The target is a bacterial isoprenyl transferase: MSKPILKHLGIIMDGNRRWAKKRGLPTLYGHKKGYDKVLKVGDWCLDRGIEVLTVWAFSTENWNRSKKEVGYLMNLLKKGLRNEIKSFHKKNVKVQILGRLSQLPQDLQKACQEVMELTKNNTRAILNIAINYGGQAEIIDAVNNIIKDKVKKVTPTVFQKYLYDPKMPLPDLIIRTSNEYRTSGFLLWEAPYSELYFCNNPWPAFSEKDLDTALADYQKRQRRFGGN

The starting nanobody, numbered sequentially along its chain: QVQLAESGGGLVQAGGSLRLSCAASGRTESLTIMGWFRQAPGKERDFVAGINLRNGYTYYADSVKGRFTITRDNYKNTLYLQMDSLKPEDTAVYYCKGLRKVPFTMITTDVWGQGTLVTVSS

The two are predicted to dock like this:
């Protein structure tokens, strides 16, 4: 069949709060709808043969939100990992969690461990979920582990071994929703040369058509090199 | 800054083979796509083949599919074009092109080599 348009898609899922406020709904409901969207987008990526999807679910800076909102998000992540993300296991999808996982609530740490263990041998595709992730934090954690291992000389190849996923294919395209024209440190080491697409719709409203529009735009940039 | 240098051009008889090389130097990590173009006398520069350096996907002009193969050697930062079953209409100056990307932006620039002449005699 036709080859996939790209190998690794990254998504910065923005606009949950804005989506809810525009509709007169509680902010927390926007987060609920946004987390439900991940499953649909995962399926759309599988349908298109995309090998790796990486989503940013909770940043290191999101701890600055209220304790109520943080608590709600932690519970959504736990429920998502236990009830909904496991459906990808049946589709032979490997689930990886990237970030400072030891800082999460114990029940969420356990849910992360369970999903990763359940899916570790799956080979069709990879879903990366970045939880308590920051690009600067990833780099600092790598440096601290290099120091702990007493490495004498650091090259890019050596440094890559200390990232959260050393084997991650570099992202081809990063989508950010909700009209924010920046990456905010998402996959800071991995993605400096990725194509960027900025979608107008907030994440809860992100549609299959929005995905196809972003993929078509990516493909057009590749064709301008001269391929078609 | 990225520099591209082609080599391997020359004279070959129809039906023969030739391998072009394009050595990349400088800040090569900024290259996202590389490929080959050709320009016959009096004609515009036409796409021949390309490779996406991030995912390895290759692309070919219809006129060369099945006859030309694009590959690269990451250790040498070198792009190759293996040209088989050559025809007189393949005669052209062959140019290596790279697409250089400014990090964390949508800004790209083209980088071109100087070209290498391929002549296919009947």

All structures and binding effects described here are computed, not measured.

The first mutant is Tyr59→Phe + Phe104→Val. The nanobody's Tyr59, in CDR2, has no consistent contact, while Phe104 in CDR3 rests against target Leu188 and Pro192 and shares a backbone hydrogen bond with the latter. The pair ranks far worse than the start, which remains the working design. No reliable binding geometry emerges. Valine may be too short to replace the ring, though the two mutations cannot be judged separately.

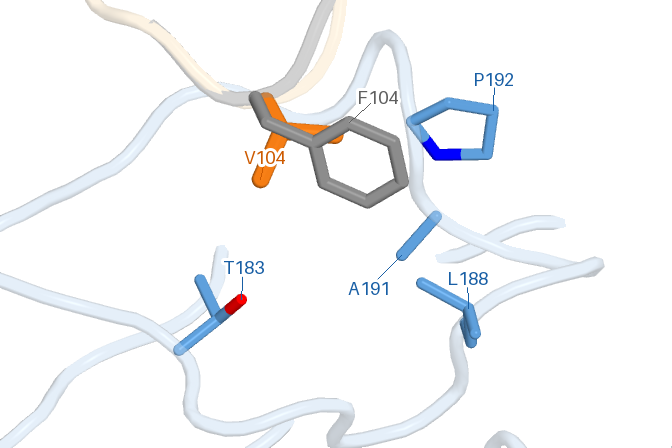
Phe104→Val, with the old side chain in gray, the new one in orange, and target Thr183, Leu188, Ala191 and Pro192 in blue. These views use one predicted model apiece and draw its polar contacts as dashes; a bond that most other predictions lack is treated as absent in the text.

Next comes Glu29→Tyr + Lys101→Ile. Both original residues touch target Tyr193, from CDR1 and CDR3 respectively, and the lysine also meets target Ser194 and forms a salt bridge with Glu195. This mutant scores below the working design. Its placement is uncertain, but isoleucine cannot supply that charge pairing, which is a plausible cost.

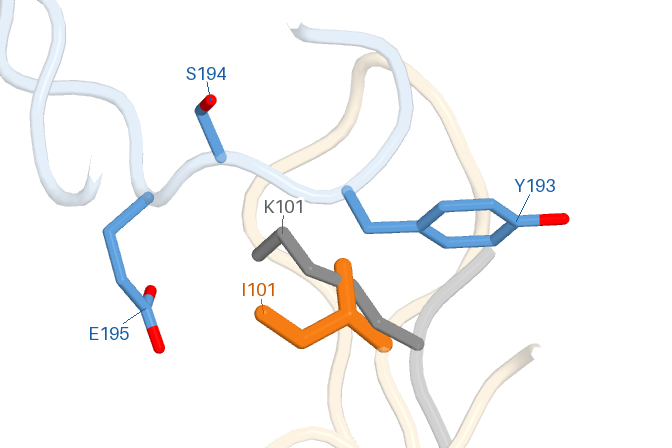
Lys101→Ile beside target Tyr193, Ser194 and Glu195.

Ile33→Asp + Pro103→Thr changes a CDR1 residue lying against target Gln222 and Phe225, and a CDR3 proline against target Pro192 and Tyr193. The predicted loss is large, and the complex cannot be modelled with confidence. A carboxylate may be costly to bury beside a phenyl ring, and removing proline may loosen the loop.

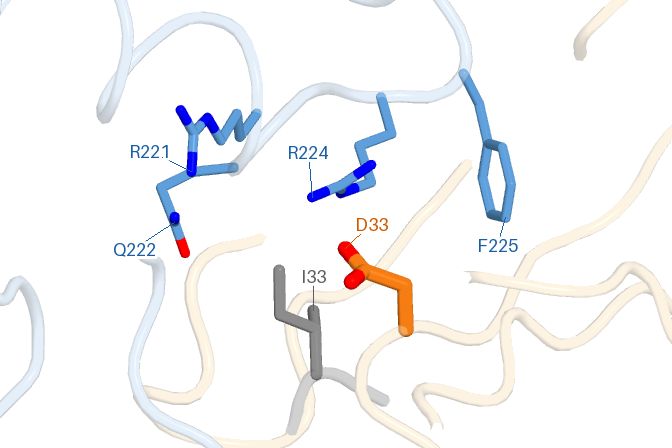
Ile33→Asp near target Arg221, Gln222, Arg224 and Phe225.

Met34→Tyr + Gly50→Tyr puts rings at CDR1 and CDR2 positions that only graze target Phe225. It comes out far behind in the prediction. There is no dependable pose to inspect, but so much added bulk could crowd the interface or the nanobody's own fold.

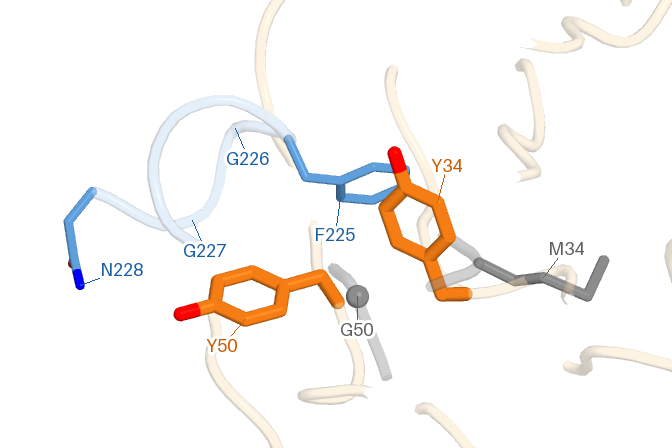
Met34→Tyr + Gly50→Tyr laid onto the earlier design's pose, with target Phe225, Gly226, Gly227 and Asn228.

Ile33→Phe alone enlarges the side chain that meets target Gln222 and Phe225. Predicted affinity is lower. The ring keeps Phe225 but loses Gln222, and the nanobody's Glu29 parts from target Tyr193, suggesting that CDR1 sits less well in this version.

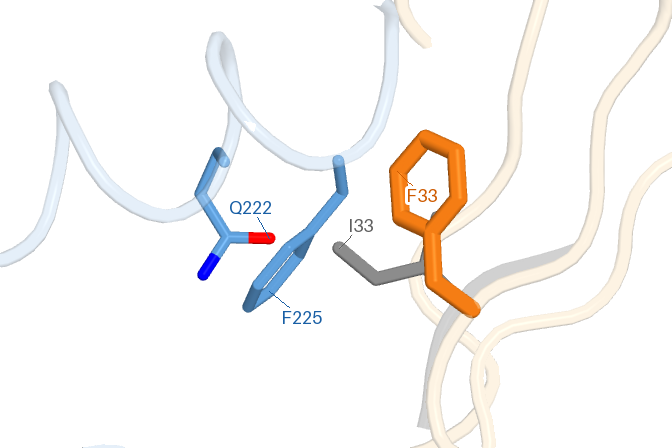
Ile33→Phe beside target Gln222 and Phe225.

Met106→Trp replaces a flexible CDR3 side chain that leans on target Phe198. The mutant ranks worse, so the starting sequence is still the working design. The prediction settles on no clear arrangement; perhaps a broad, rigid indole is hard to fit where methionine could bend.

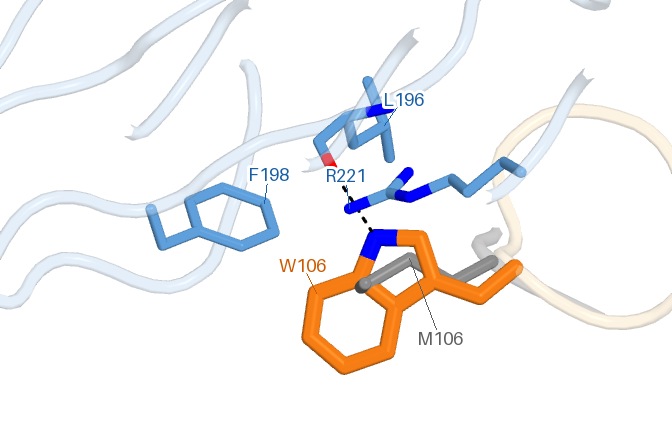
Met106→Trp near target Leu196, Phe198 and Arg221.

Ile33→Leu + Leu99→Arg alters two neighbors of target Phe225: the isoleucine, which also touches target Gln222, and a CDR3 leucine. It scores above the start and becomes the working design. Leu33 preserves the old contacts, while Arg99 stays against Phe225 and adds a hydrogen bond to the backbone of target Arg221. The nanobody's Phe47 loses touch with Phe225. Arginine's long stem and polar tip may suit a site offering both a ring and exposed backbone, though either mutation could contribute.

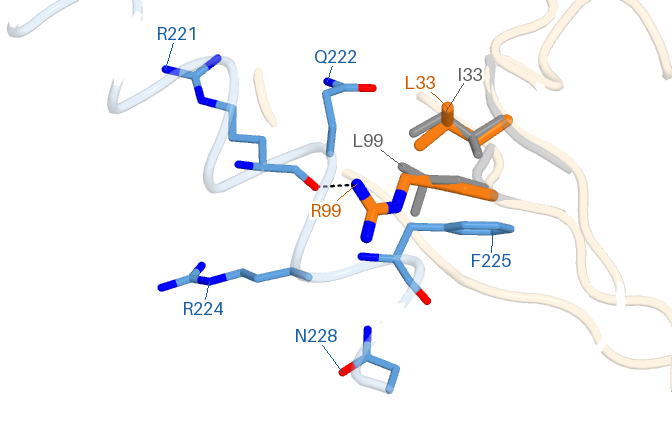
Ile33→Leu + Leu99→Arg among target Arg221, Gln222, Arg224 and Phe225.

Leu33→Ser + Lys97→Gly shortens two side chains. The leucine contacts target Gln222 and Phe225, and the CDR3 lysine lies along Phe225 and hydrogen-bonds to its backbone. The result is a predicted loss. Both replacements merely brush the target, and framework Phe37 separates from target Gly226. The likely cost is a looser enclosure around Phe225.

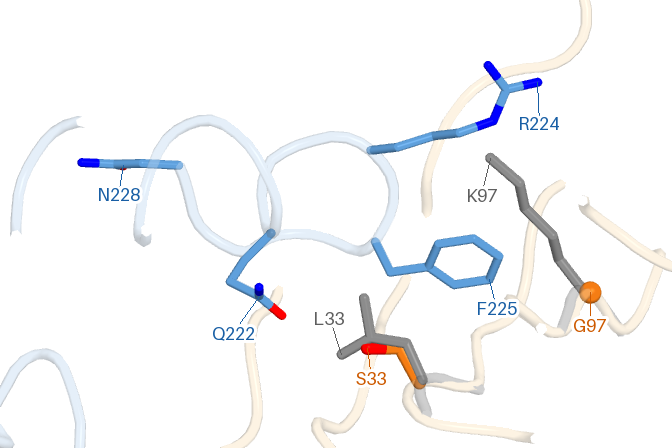
Leu33→Ser + Lys97→Gly with target Gln222, Arg224, Phe225 and Asn228.

In Leu33→Tyr + Arg99→Gly, the residue facing target Gln222 and Phe225 grows, while the one touching Phe225 and the target's Arg221 backbone loses its side chain. Predicted affinity is much lower. Tyr33 retains only Phe225, and Gly99 has no lasting contact. The nanobody's Phe47 and Tyr57 pick up target Phe225 and Ile5, respectively, but apparently cannot compensate. The missing arginine is a reasonable suspect, although this pair does not isolate it.

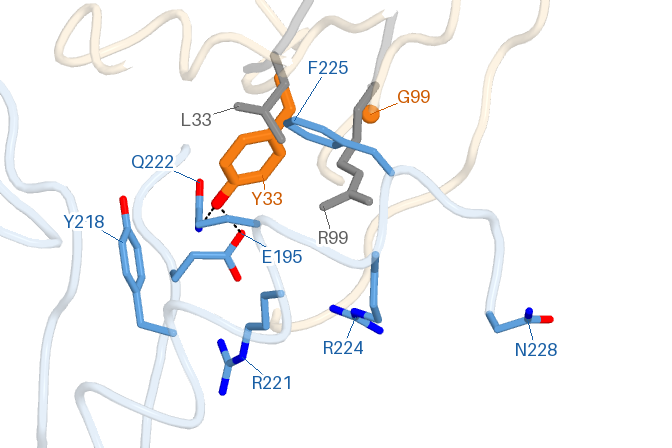
Leu33→Tyr + Arg99→Gly near target Tyr218, Arg221, Gln222 and Phe225.

Phe104→Trp + Met106→Asn changes the CDR3 ring on target Leu188 and Pro192, along with the methionine, which now rests on target Leu196. This mutant comes out ahead in the prediction, and both mutations are carried forward. Trp104 keeps the old contacts, including the backbone hydrogen bond, and extends to target Thr183 and Ala191. Asn106 stays against Leu196 and hydrogen-bonds to its backbone and to target Arg221. The larger ring plausibly fills a mostly nonpolar patch while the small amide satisfies polar groups nearby.

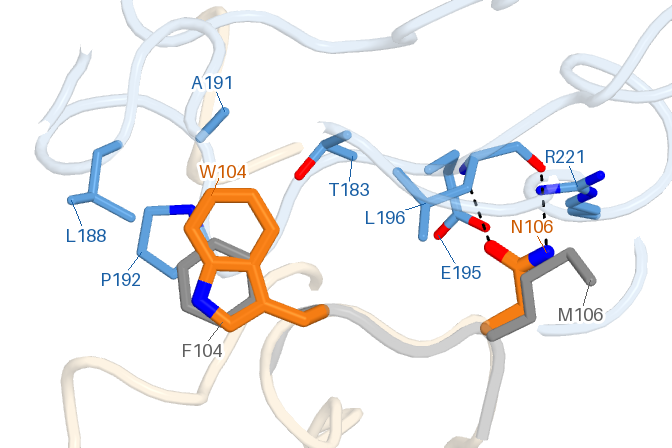
Phe104→Trp + Met106→Asn with target Thr183, Leu188, Ala191, Pro192, Leu196 and Arg221.

Tyr59→Arg + Gly98→Pro involves a tyrosine with no stable partner and a CDR3 glycine that skims target Phe225. It scores far below the working design and yields no trustworthy pose. The old contacts explain little here. Proline may forbid a backbone shape that glycine allows, or the added charge may be unwelcome.

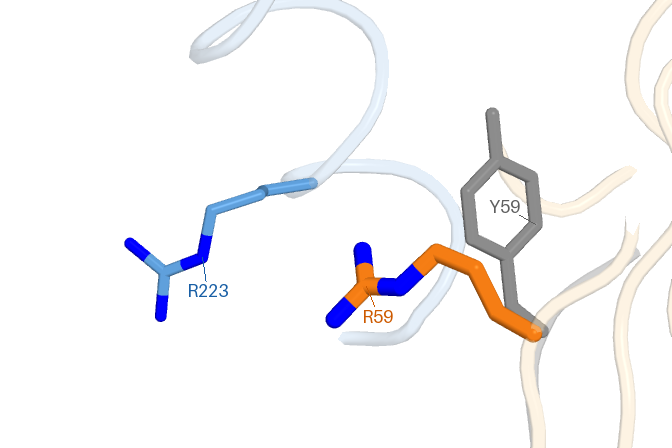
Tyr59→Arg laid onto the earlier design's pose, near target Arg223.

Leu33→Tyr now appears alone, at a point where the leucine touches just target Phe225. The ranking is essentially unchanged, and leucine stays. Tyrosine reaches both Gln222 and Phe225; elsewhere, the nanobody's Phe47 meets target Gly227 and its Arg99 bonds to the backbone of target Arg224. Extra contacts evidently need not bring a predicted gain. A ring can fit here, so size alone does not explain the Phe33 result, and Gly99 looks the likelier problem in the earlier tyrosine pair, although the background has since changed.

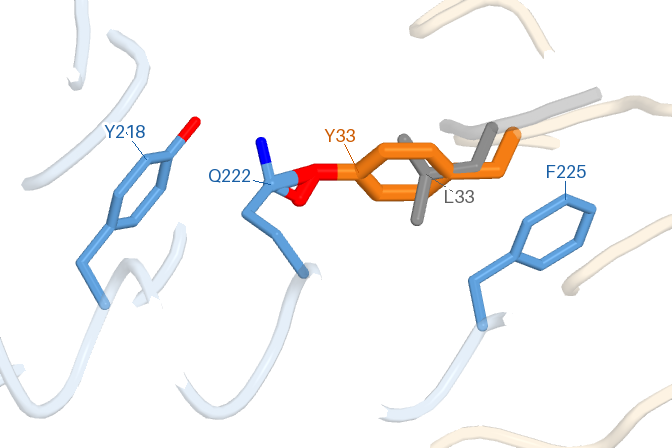
Leu33→Tyr beside target Tyr218, Gln222 and Phe225.

Lys97→Ile + Lys101→Arg replaces two CDR3 lysines. The first touches target Phe225 and bonds to its backbone; the second sits against target Tyr193 and pairs with Glu195. The mutant ranks far worse. Ile97 keeps the packing without the hydrogen bond, while Arg101 keeps the salt bridge and adds a bond to the Tyr193 backbone. The nanobody's Tyr57 and Asp110 also gain contacts, so the modelled interface does not readily explain a drop this large.

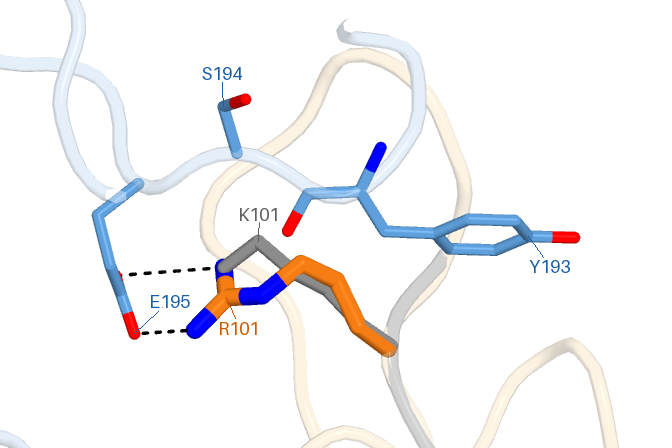
Lys101→Arg with target Tyr193, Ser194 and Glu195.

Arg54→Lys preserves the charge of a CDR2 residue lying against target Leu170 and Tyr193. Predicted affinity is higher, and the lysine joins the working design. It has the same partners, but contacts shift elsewhere: the nanobody's Thr32, Phe47 and Tyr59 gain target Tyr193, Phe225 and Arg223, respectively. Its Phe37 and Asn55 release target Gly226 and Lys7, and Lys97 loses its hydrogen bond to Phe225. The slimmer side chain may let the whole nanobody settle a little differently.

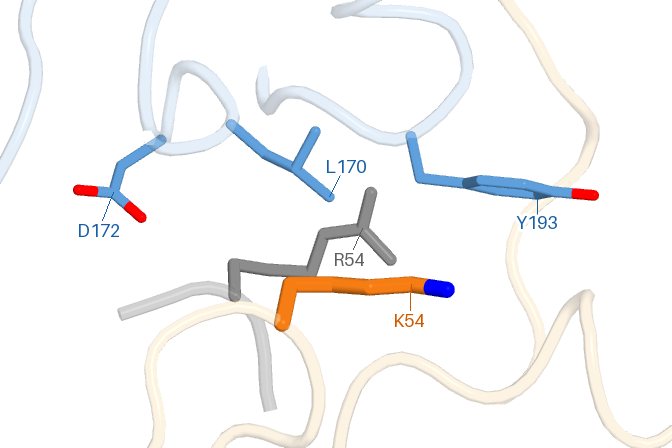
Arg54→Lys near target Leu170, Asp172 and Tyr193.

Trp104→Phe + Asn106→Asp changes the ring spanning target Thr183, Leu188, Ala191 and Pro192, and the amide bonded to target Leu196 and Arg221. A large predicted loss follows. Phenylalanine gives up Thr183 and Ala191, and aspartate hardly reaches Arg221 despite their opposite charges. Among other shifts, the nanobody's Ser30 and Tyr59 lose contacts. Both mutations may matter: the ring covers less surface, and aspartate's side chain cannot donate a hydrogen bond as asparagine's does.

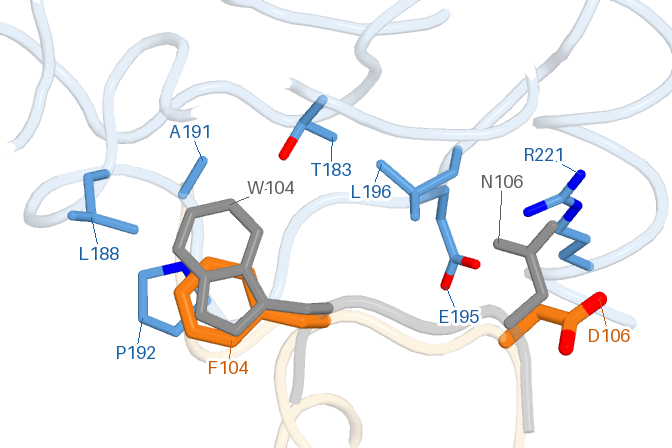
Trp104→Phe + Asn106→Asp among target Thr183, Leu188, Ala191, Pro192, Leu196 and Arg221.

Tyr57→Phe + Arg99→Leu removes the hydroxyl from a CDR2 ring lying along target Lys3 through Lys7, and replaces the arginine, which now both touches target Phe225 and bonds to its backbone. It comes out behind in the prediction. Phe57 loses target Ile5, Leu99 keeps only the packing, and the nanobody's Tyr59 leaves target Arg223, although Asn55 gains target Lys7. The result fits a useful role for arginine's polar tip, without excluding one for the hydroxyl.

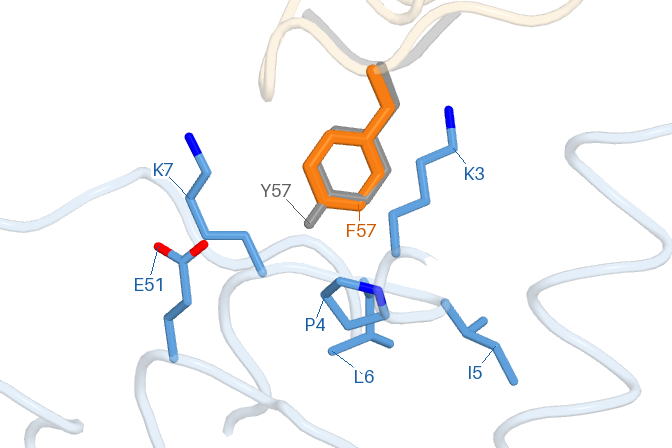
Tyr57→Phe alongside target Lys3 through Lys7 and Glu51.

Arg99→Tyr + Asn106→Met exchanges the same arginine on target Phe225, plus the asparagine that engages target Leu196 and Arg221. The pair scores far below the working design. Tyr99 makes only glancing contacts, and Met106 turns to target Phe198. New hydrogen bonds from the nanobody's Asn55 and Tyr57 to target Lys7 and Glu51 seem insufficient to offset those lost from CDR3.

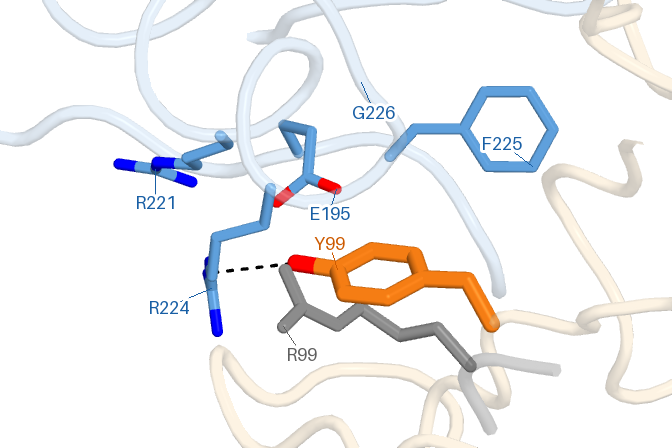
Arg99→Tyr near target Glu195, Arg221, Arg224, Phe225 and Gly226.

The best design overall carries Ile33→Leu + Arg54→Lys + Leu99→Arg + Phe104→Trp + Met106→Asn. It ranks far better than the start, and its interface is predicted with confidence.

Its sequence is: QVQLAESGGGLVQAGGSLRLSCAASGRTESLTLMGWFRQAPGKERDFVAGINLKNGYTYYADSVKGRFTITRDNYKNTLYLQMDSLKPEDTAVYYCKGRRKVPWTNITTDVWGQGTLVTVSS

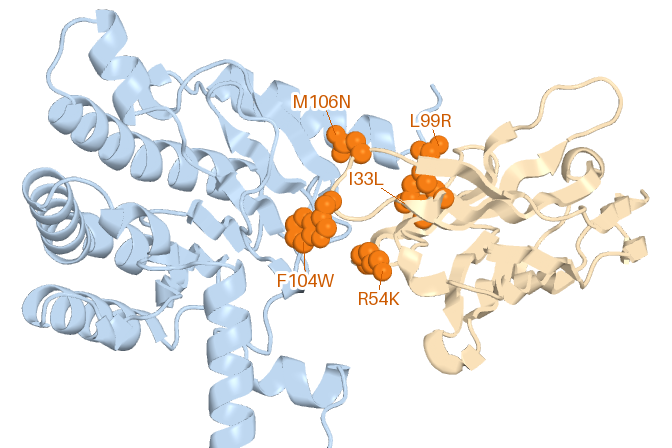
The final complex, with the target in pale blue, the nanobody in pale orange and the side chains that differ from the start as orange spheres.

Against this target, the predictions favor a binder that surrounds target Phe225 with substantial side chains: Leu33, framework Phe37 and Phe47, and the long stems of Lys97 and Arg99. Tyrosine does about as well as leucine at 33, while position 99 appears to benefit from a side chain that both packs and hydrogen-bonds to the target backbone.

Further along CDR3, they favor a large aromatic at 104, covering target Thr183, Leu188, Ala191 and Pro192, together with a neutral amide at 106 for target Leu196 and Arg221. The binder's Lys101 pairs with target Glu195 and joins Pro103, CDR1 and residue 54 around target Tyr193. Lysine over arginine at 54 is the only predicted gain traced to a single mutation. Elsewhere in CDR2, Asn52 and Asn55 hydrogen-bond to target Gln222 and Asp172, and Tyr57 covers the target's N-terminal stretch.

The predictions disfavor phenylalanine at 33 and tryptophan at 106, each tested alone. Paired mutations add more tentative warnings: avoid small or acidic residues around target Phe225, a smaller side chain at 104, aspartate at 106, loss of the positive charge at 101, bulky rings at 34 and 50, and proline at 98.